# Side chains at an interface: a minibinder for a bacterial phosphatase

The starting design was a 66-residue, three-helix minibinder set against a protein tyrosine phosphatase from Streptomyces gilvosporeus.

Target sequence: MVLIMHISFICTGNICRSPMAALVFQVHLRKAGIADRVSVTSAGTGAWHTGKRIDERAAHVLSARGYPVHHVAAQLGQRDLDANLFVAMDSSHVAALKERLRAAECSEVPEADERIRLLRSFSPE

Starting binder: SLREESDRVEKAAEEVRRSGKASKAAKRRVRRAEKRLERKLMTEVKKEYVKLAKKSKNPSLFSFLQ

In silico complex, binder last:
Amino acid sequence: MVLIMHISFICTGNICRSPMAALVFQVHLRKAGIADRVSVTSAGTGAWHTGKRIDERAAHVLSARGYPVHHVAAQLGQRDLDANLFVAMDSSHVAALKERLRAAECSEVPEADERIRLLRSFSPE
Amino acid sequence: SLREESDRVEKAAEEVRRSGKASKAAKRRVRRAEKRLERKLMTEVKKEYVKLAKKSKNPSLFSFLQ
Repeated sequence: MVLIMHISFICTGNICRSPMAALVFQVHLRKAGIADRVSVTSAGTGAWHTGKRIDERAAHVLSARGYPVHHVAAQLGQRDLDANLFVAMDSSHVAALKERLRAAECSEVPEADERIRLLRSFSPE
Repeated sequence: SLREESDRVEKAAEEVRRSGKASKAAKRRVRRAEKRLERKLMTEVKKEYVKLAKKSKNPSLFSFLQ
């Protein structure tokens, strides 16, 4: 397996928004035949839900559409920090993520800003 | 297609590896190919995520629509 890209989805607790997006993303990778080329993770800016399953309501809508619901919540860690792209679910996640990347890299980085995008910023146009 | 875009990323990355040292131009080509693949993937995923979030009665799933 040769990985060409790593995408990490980020929200606060990693039980609702980011795992839902990551599970949807993984199915789309499989449908496109590139799941063995793109790595997917998701994580929370906080740690208080670590080890928990996905939110029940999120699981319900996922399963109703045939998506997997298997997920274990995790705090943003070293496994996520090498991602080519971090997809944040809202602006509060962006700020927390920038702070974490700055601390890990010991410098401000325009490249770090290029690596963080809001989900809503992606346009179908 | 997404497969074609992923092939372009892999080819560009192979050119960097094969050279033994990465030129700035070769690194730029890899990054451009990566960004194109990212955009196509995320556009599709956003559409599906929005549909699922709208069917959910969990308000936190809608916060990104603002």

Helix 1 lay beside the target's Ile4 and Arg37. Helix 2 crossed a largely hydrophobic surface that included the target's Phe9, Val24 and Phe25, while helix 3 reached its Arg17 and Leu119.

All structures and binding changes here came from computation, not experiment. Each design made replacements in the binder and was compared with the template, the best design up to that point.

## 1. L65N

L65N left predicted binding about the same, and the template stayed. Both leucine and asparagine only grazed the target's Arg120, so this helix 3 position probably had little hydrophobic contact to lose.

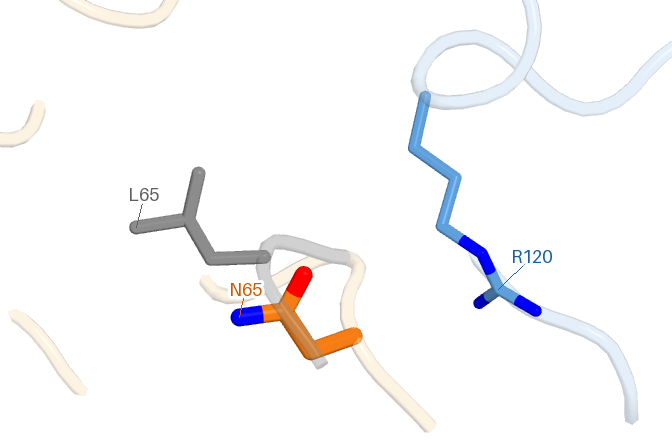
L65N beside the target's Arg120, with the old side chain gray, the new one orange and target residues blue. Dashes in these pictures mark polar contacts in a single prediction; only those that persist from model to model count as bonds in the text.

## 2. S6A

With S6A, predicted binding was stronger, and this design became the template. Serine had hydrogen-bonded to the target's Arg37, whereas alanine just brushed Ile4, Ile34 and Arg37. The binder's Arg3 also lost its contacts, including a close approach to Arg37. Reduced charge repulsion, or alanine's preference for helices, may have outweighed the lost hydrogen bonds.

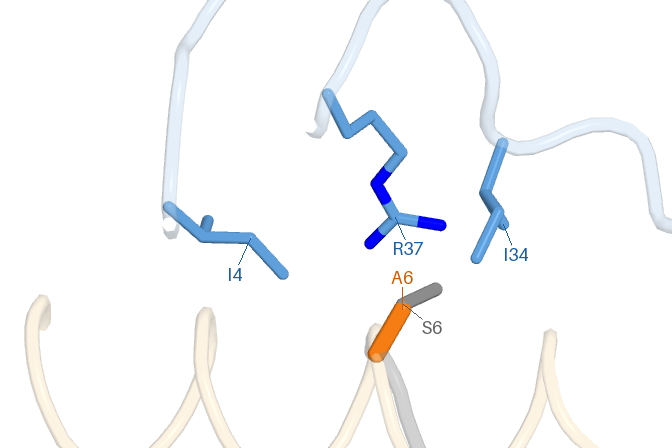
S6A with the target's Ile4, Ile34 and Arg37.

## 3. K46R

K46R made no real difference to predicted binding and was dropped. Lysine in helix 2 had hydrogen-bonded to the target backbone at Arg120 and Phe122. Arginine kept only the Arg120 bond but added packing on Ser123, apparently an even trade.

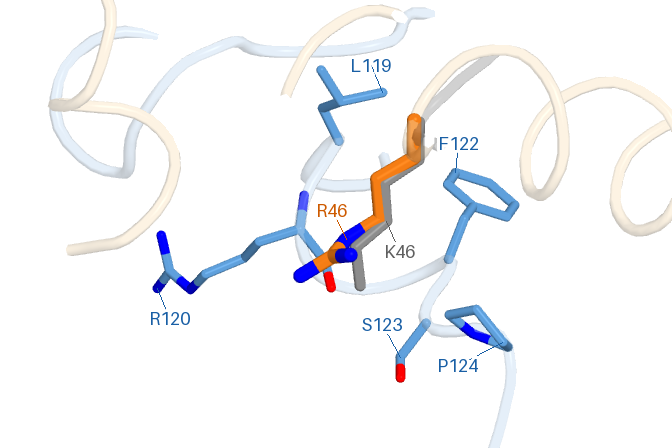
K46R against the target's Leu119, Arg120, Phe122 and Ser123.

## 4. E48P and L52I

Predicted binding was far weaker with E48P and L52I, so the template stood. Glu48 had formed a salt bridge with the target's Arg65 and a hydrogen bond with Tyr67; proline touched only His28. Ile52 lost leucine's contact with the target's Met20. Proline lacks a backbone NH and may have distorted helix 2, though the two effects could not be separated.

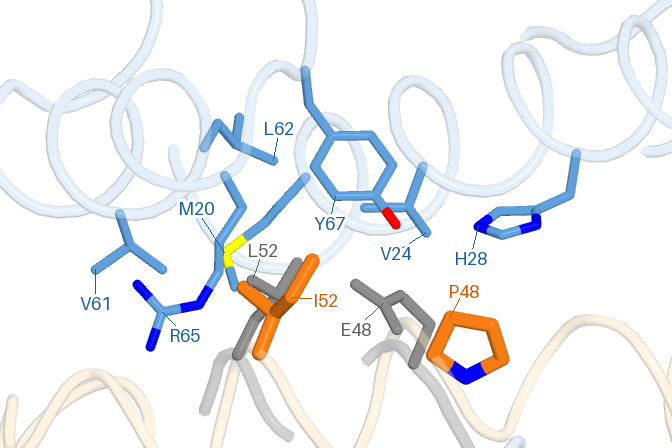
E48P and L52I near the target's Met20, His28, Arg65 and Tyr67.

## 5. V9F and S56E

V9F and S56E together gave weaker predicted binding and were discarded. The binder's Phe9 packed on the target's Ile4, as valine had, and loop residue Glu56 leaned more firmly on its Val61. Helix 2 lost some packing on the target's Met5, Phe9 and Leu29, hinting that the bulkier residues shifted the fit.

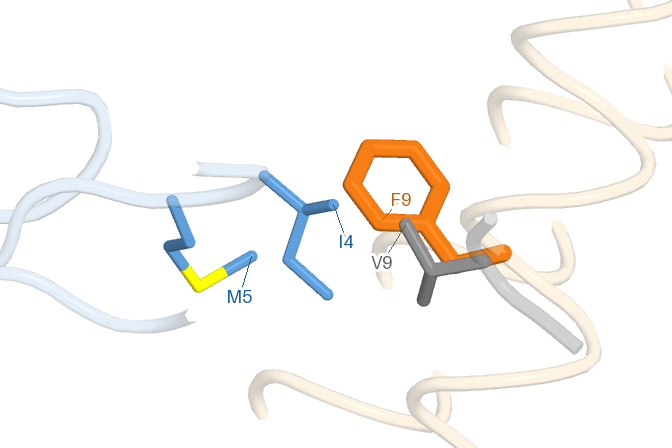
V9F beside the target's Ile4 and Met5.

## 6. T43I and K46F

Combining T43I with K46F left predicted binding essentially unchanged, and neither was kept. Both positions gave up hydrogen bonds to the target backbone. Ile43 scarcely reached the target, but Phe46 spread over its Leu119, Arg120 and Phe122 through Pro124, so packing may have compensated.

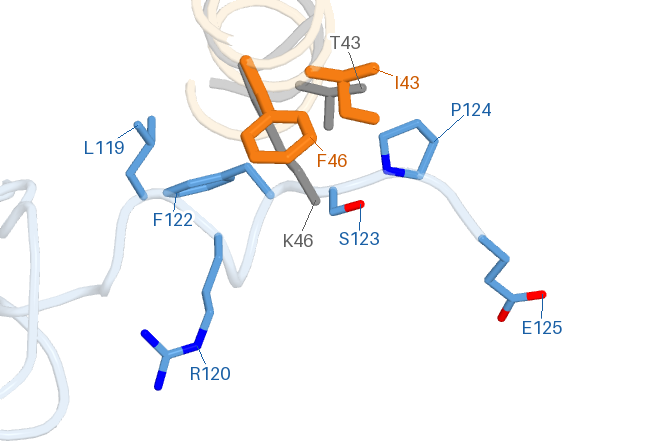
T43I and K46F along the target's Leu119 to Glu125.

## 7. A13L and E44L

A13L with E44L strengthened predicted binding, and both entered the template. Ala13 had made no lasting contact, while leucine reached the target's Ile4. In helix 2, Leu44 packed on the target's His28, which glutamate had only skimmed. Each added nonpolar contact, a plausible source of the gain, but neither was tested alone.

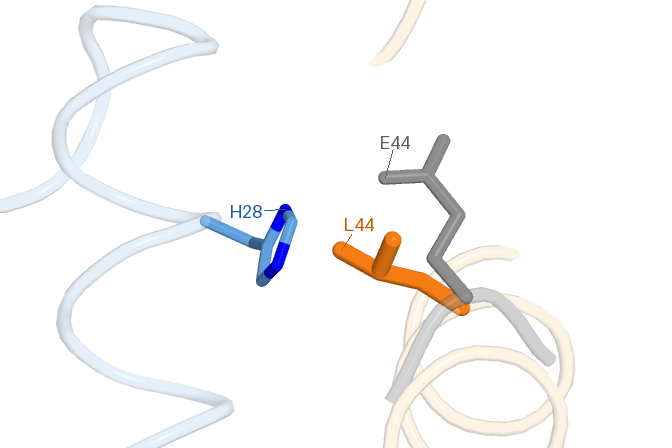
E44L beside the target's His28.

## 8. E38F and E48T

Predicted binding weakened with E38F and E48T, and the pair was set aside. Glu38 had rested on the target's Met5 and Leu85; phenylalanine reached toward Ile7, Phe25, Val87 and Phe122. Thr48 hydrogen-bonded to the target's His28, where glutamate had packed. The binder's Leu41 and Met42 lost some contacts, so the ring may have displaced its neighbors, although threonine, a poorer helix former, could also have been responsible.

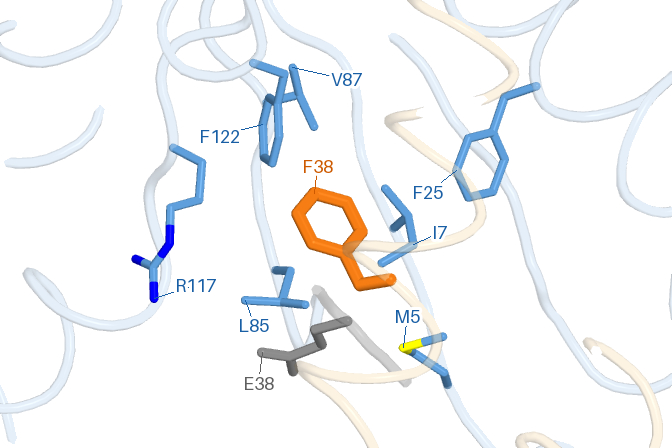
E38F among the target's Met5, Ile7, Phe25, Leu85, Val87 and Phe122.

## 9. Y49L

Y49L produced stronger predicted binding and was carried forward. Tyrosine had packed on the target's Ala21 and Leu119; leucine sat on Ala21 and Val24. The binder's Met42 also regained the target's Phe9 and Phe25. A smaller aliphatic side chain may have let helix 2 settle better on this hydrophobic surface.

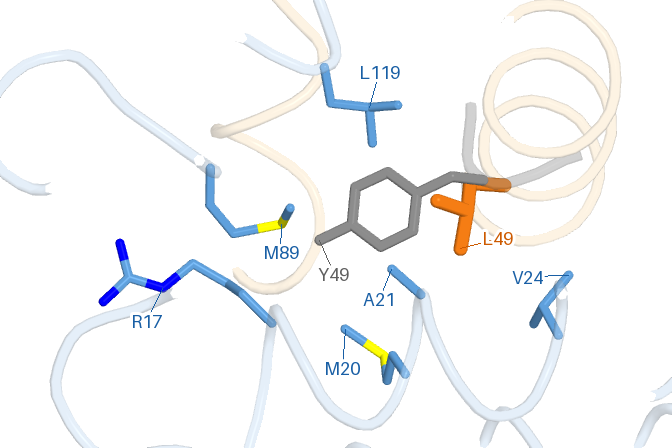
Y49L with the target's Ala21, Val24 and Leu119.

## 10. R3K

Predicted binding held steady with R3K, which was not adopted. Arg3 had again been lying near the target's like-charged Arg37. Lysine kept the positive charge and made only glancing contact, suggesting that little depended on this choice.

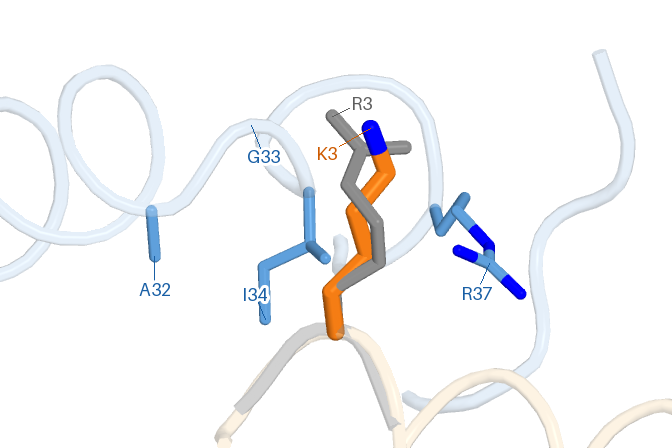
R3K near the target's Ala32, Gly33, Ile34 and Arg37.

## 11. L41F and L52M

L41F and L52M brought no clear change in predicted binding, and the template remained. Leu41 had packed on the target's Phe25; phenylalanine also reached Met5, Ile7, Leu29, Ile34 and Val38. Met52 kept leucine's partners and added the target's Leu62. Small losses elsewhere in helix 2 may have offset the broader packing.

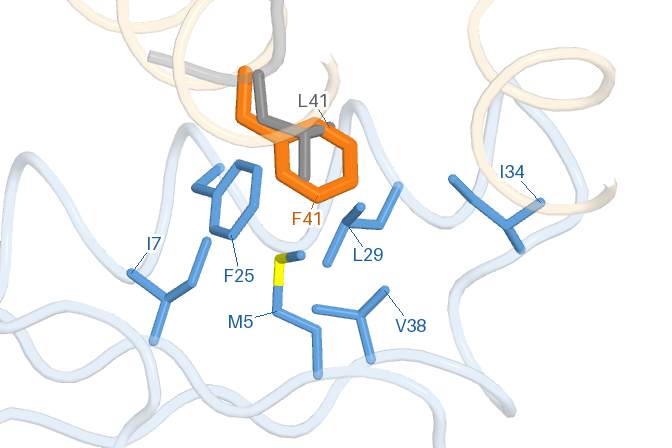
L41F among the target's Met5, Ile7, Phe25, Leu29, Ile34 and Val38.

## 12. S60E

S60E left predicted binding level and was not retained. In helix 3, glutamate formed a salt bridge with the target's Arg57, which serine had hardly reached. Charged groups must shed water to pair, and that cost may have cancelled the benefit.

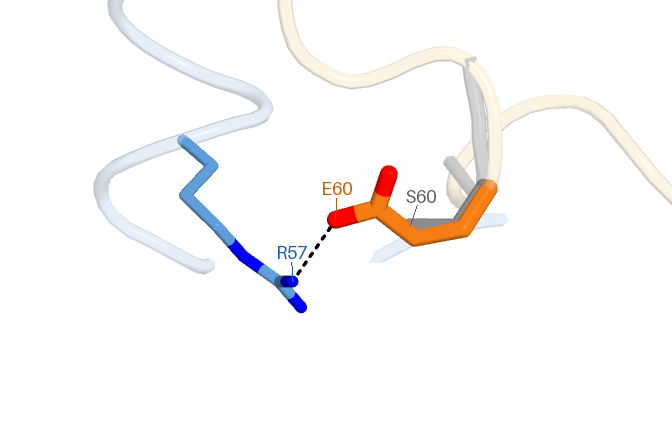
S60E beside the target's Arg57.

## 13. E10Q

With E10Q, predicted binding was about equal, so glutamate stayed. Glutamine preserved the packing on the target's Ile4 and turned the salt bridge to Arg37 into a hydrogen bond. A neutral polar partner seemed sufficient here.

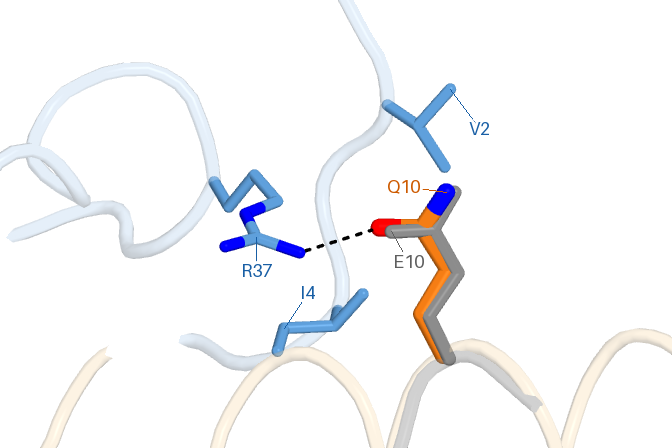
E10Q with the target's Val2, Ile4 and Arg37.

## 14. E48L

E48L made predicted binding far weaker and was rejected. Glutamate had packed on the target's His28; leucine touched Phe25, His28 and Leu29, but with the binder in a different pose. Glutamate may have helped orient helix 2 by favoring a position near water, although its one remaining partner did not explain so large a loss.

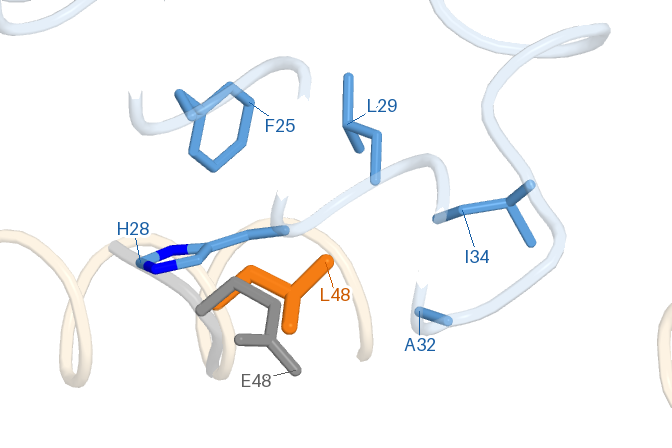
E48L near the target's Phe25, His28 and Leu29, with the old binder overlaid on the new pose.

## 15. R31F and L61W

The pair R31F and L61W weakened predicted binding, leaving the template in place. Phe31 packed on the target's Glu114, but lost arginine's salt bridge to it. Trp61 extended from the target's Arg57 to Cys16 and Ala58, while the binder's Phe62 lost contact with the target's Val61. Either the missing charge pair or crowding in helix 3 could have been the cause.

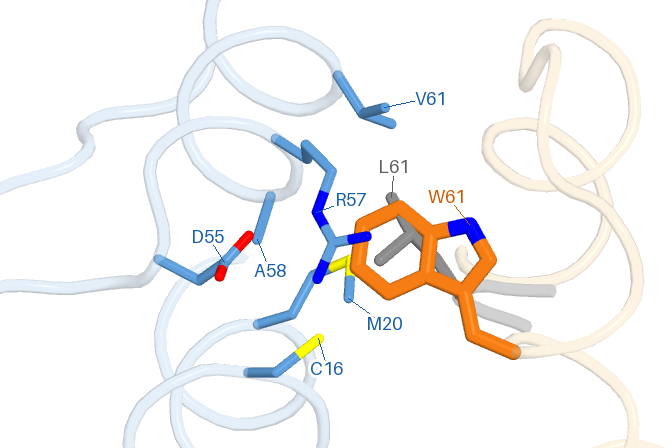
L61W near the target's Cys16, Arg57, Ala58 and Val61.

## 16. E10F and L49F

Weaker predicted binding followed E10F and L49F, and neither was kept. Phe10 packed on the target's Val2 and Ile4 but offered Arg37 no polar partner. Phe49 added the target's Met20 and Leu119 to leucine's contacts. The earlier tyrosine result suggested that a ring fitted poorly at 49, though position 10 may have shared the cost.

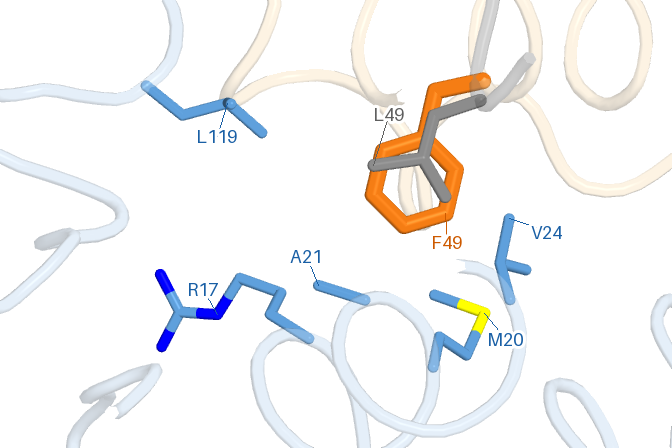
L49F against the target's Met20, Ala21, Val24 and Leu119.

## 17. D7H

D7H had little effect on predicted binding, and the template was unchanged. Histidine gave up aspartate's salt bridge and only brushed the target's Arg37. The binder's Glu10 still paired with that arginine, perhaps making a second acid dispensable.

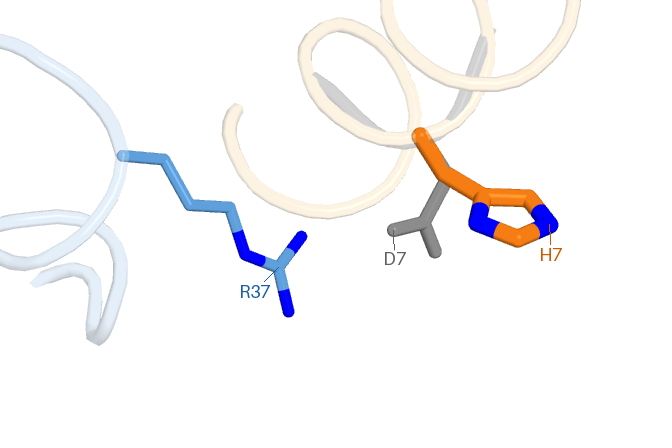
D7H beside the target's Arg37.

## 18. V45Y

Predicted binding was far weaker with V45Y, so valine stayed. It had packed on the target's Phe9 and Phe25. Tyrosine also reached Val24 and Leu119 and hydrogen-bonded to the Ala21 backbone, while the binder's Leu44 lost the target's His28. The ring was probably too large for this central position, wedging helix 2 out of its preferred fit.

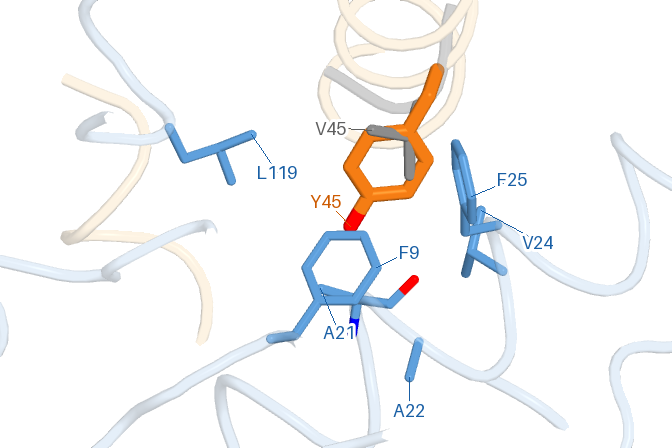
V45Y among the target's Phe9, Ala21, Val24, Phe25 and Leu119.

## 19. K55F

K55F left predicted binding much as before and was not taken up. Phenylalanine packed on the target's Arg65, as lysine had, without the like charge. That repulsion was presumably mild near the end of helix 2.

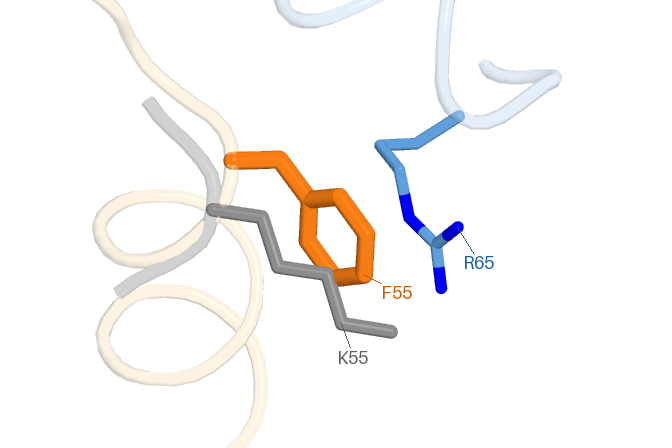
K55F beside the target's Arg65.

## What this target wants from a binder

The best design carried S6A, A13L, E44L and Y49L. Its predicted binding was far stronger than the starting design's, and its interface was modelled with confidence.

Final binder: SLREEADRVEKALEEVRRSGKASKAAKRRVRRAEKRLERKLMTLVKKELVKLAKKSKNPSLFSFLQ

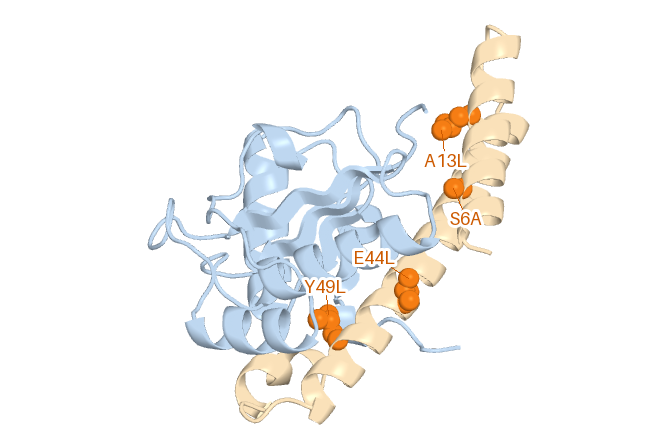
The final complex, with the target pale blue, the binder pale orange and side chains that differ from the start as orange spheres.

The predictions favored a nonpolar face on helix 2, with side chains sized to fit. The binder's Leu41, Met42 and Val45 met the target's Phe25 and its neighbors, Leu49 covered Ala21 and Val24, and Leu52 rested on Val61 and Tyr67. Helix 3 added packing through Phe62 and Phe64, though neither these nor Met42 was varied.

Around that core, the predictions favored alanine at binder position 6 and, as a pair, leucines at 13 and 44 facing the target's Ile4 and His28. Glu48 was best preserved, since every design that replaced it had weaker predicted binding. Keeping Arg31 and a polar residue at 10 was also prudent, on less direct evidence.

The main things to avoid were tyrosine at binder position 45, leucine at 48, and probably aromatic rings at 49 and proline within helix 2. Adding or removing a peripheral salt bridge alone changed little, and extra contacts often failed to strengthen predicted binding.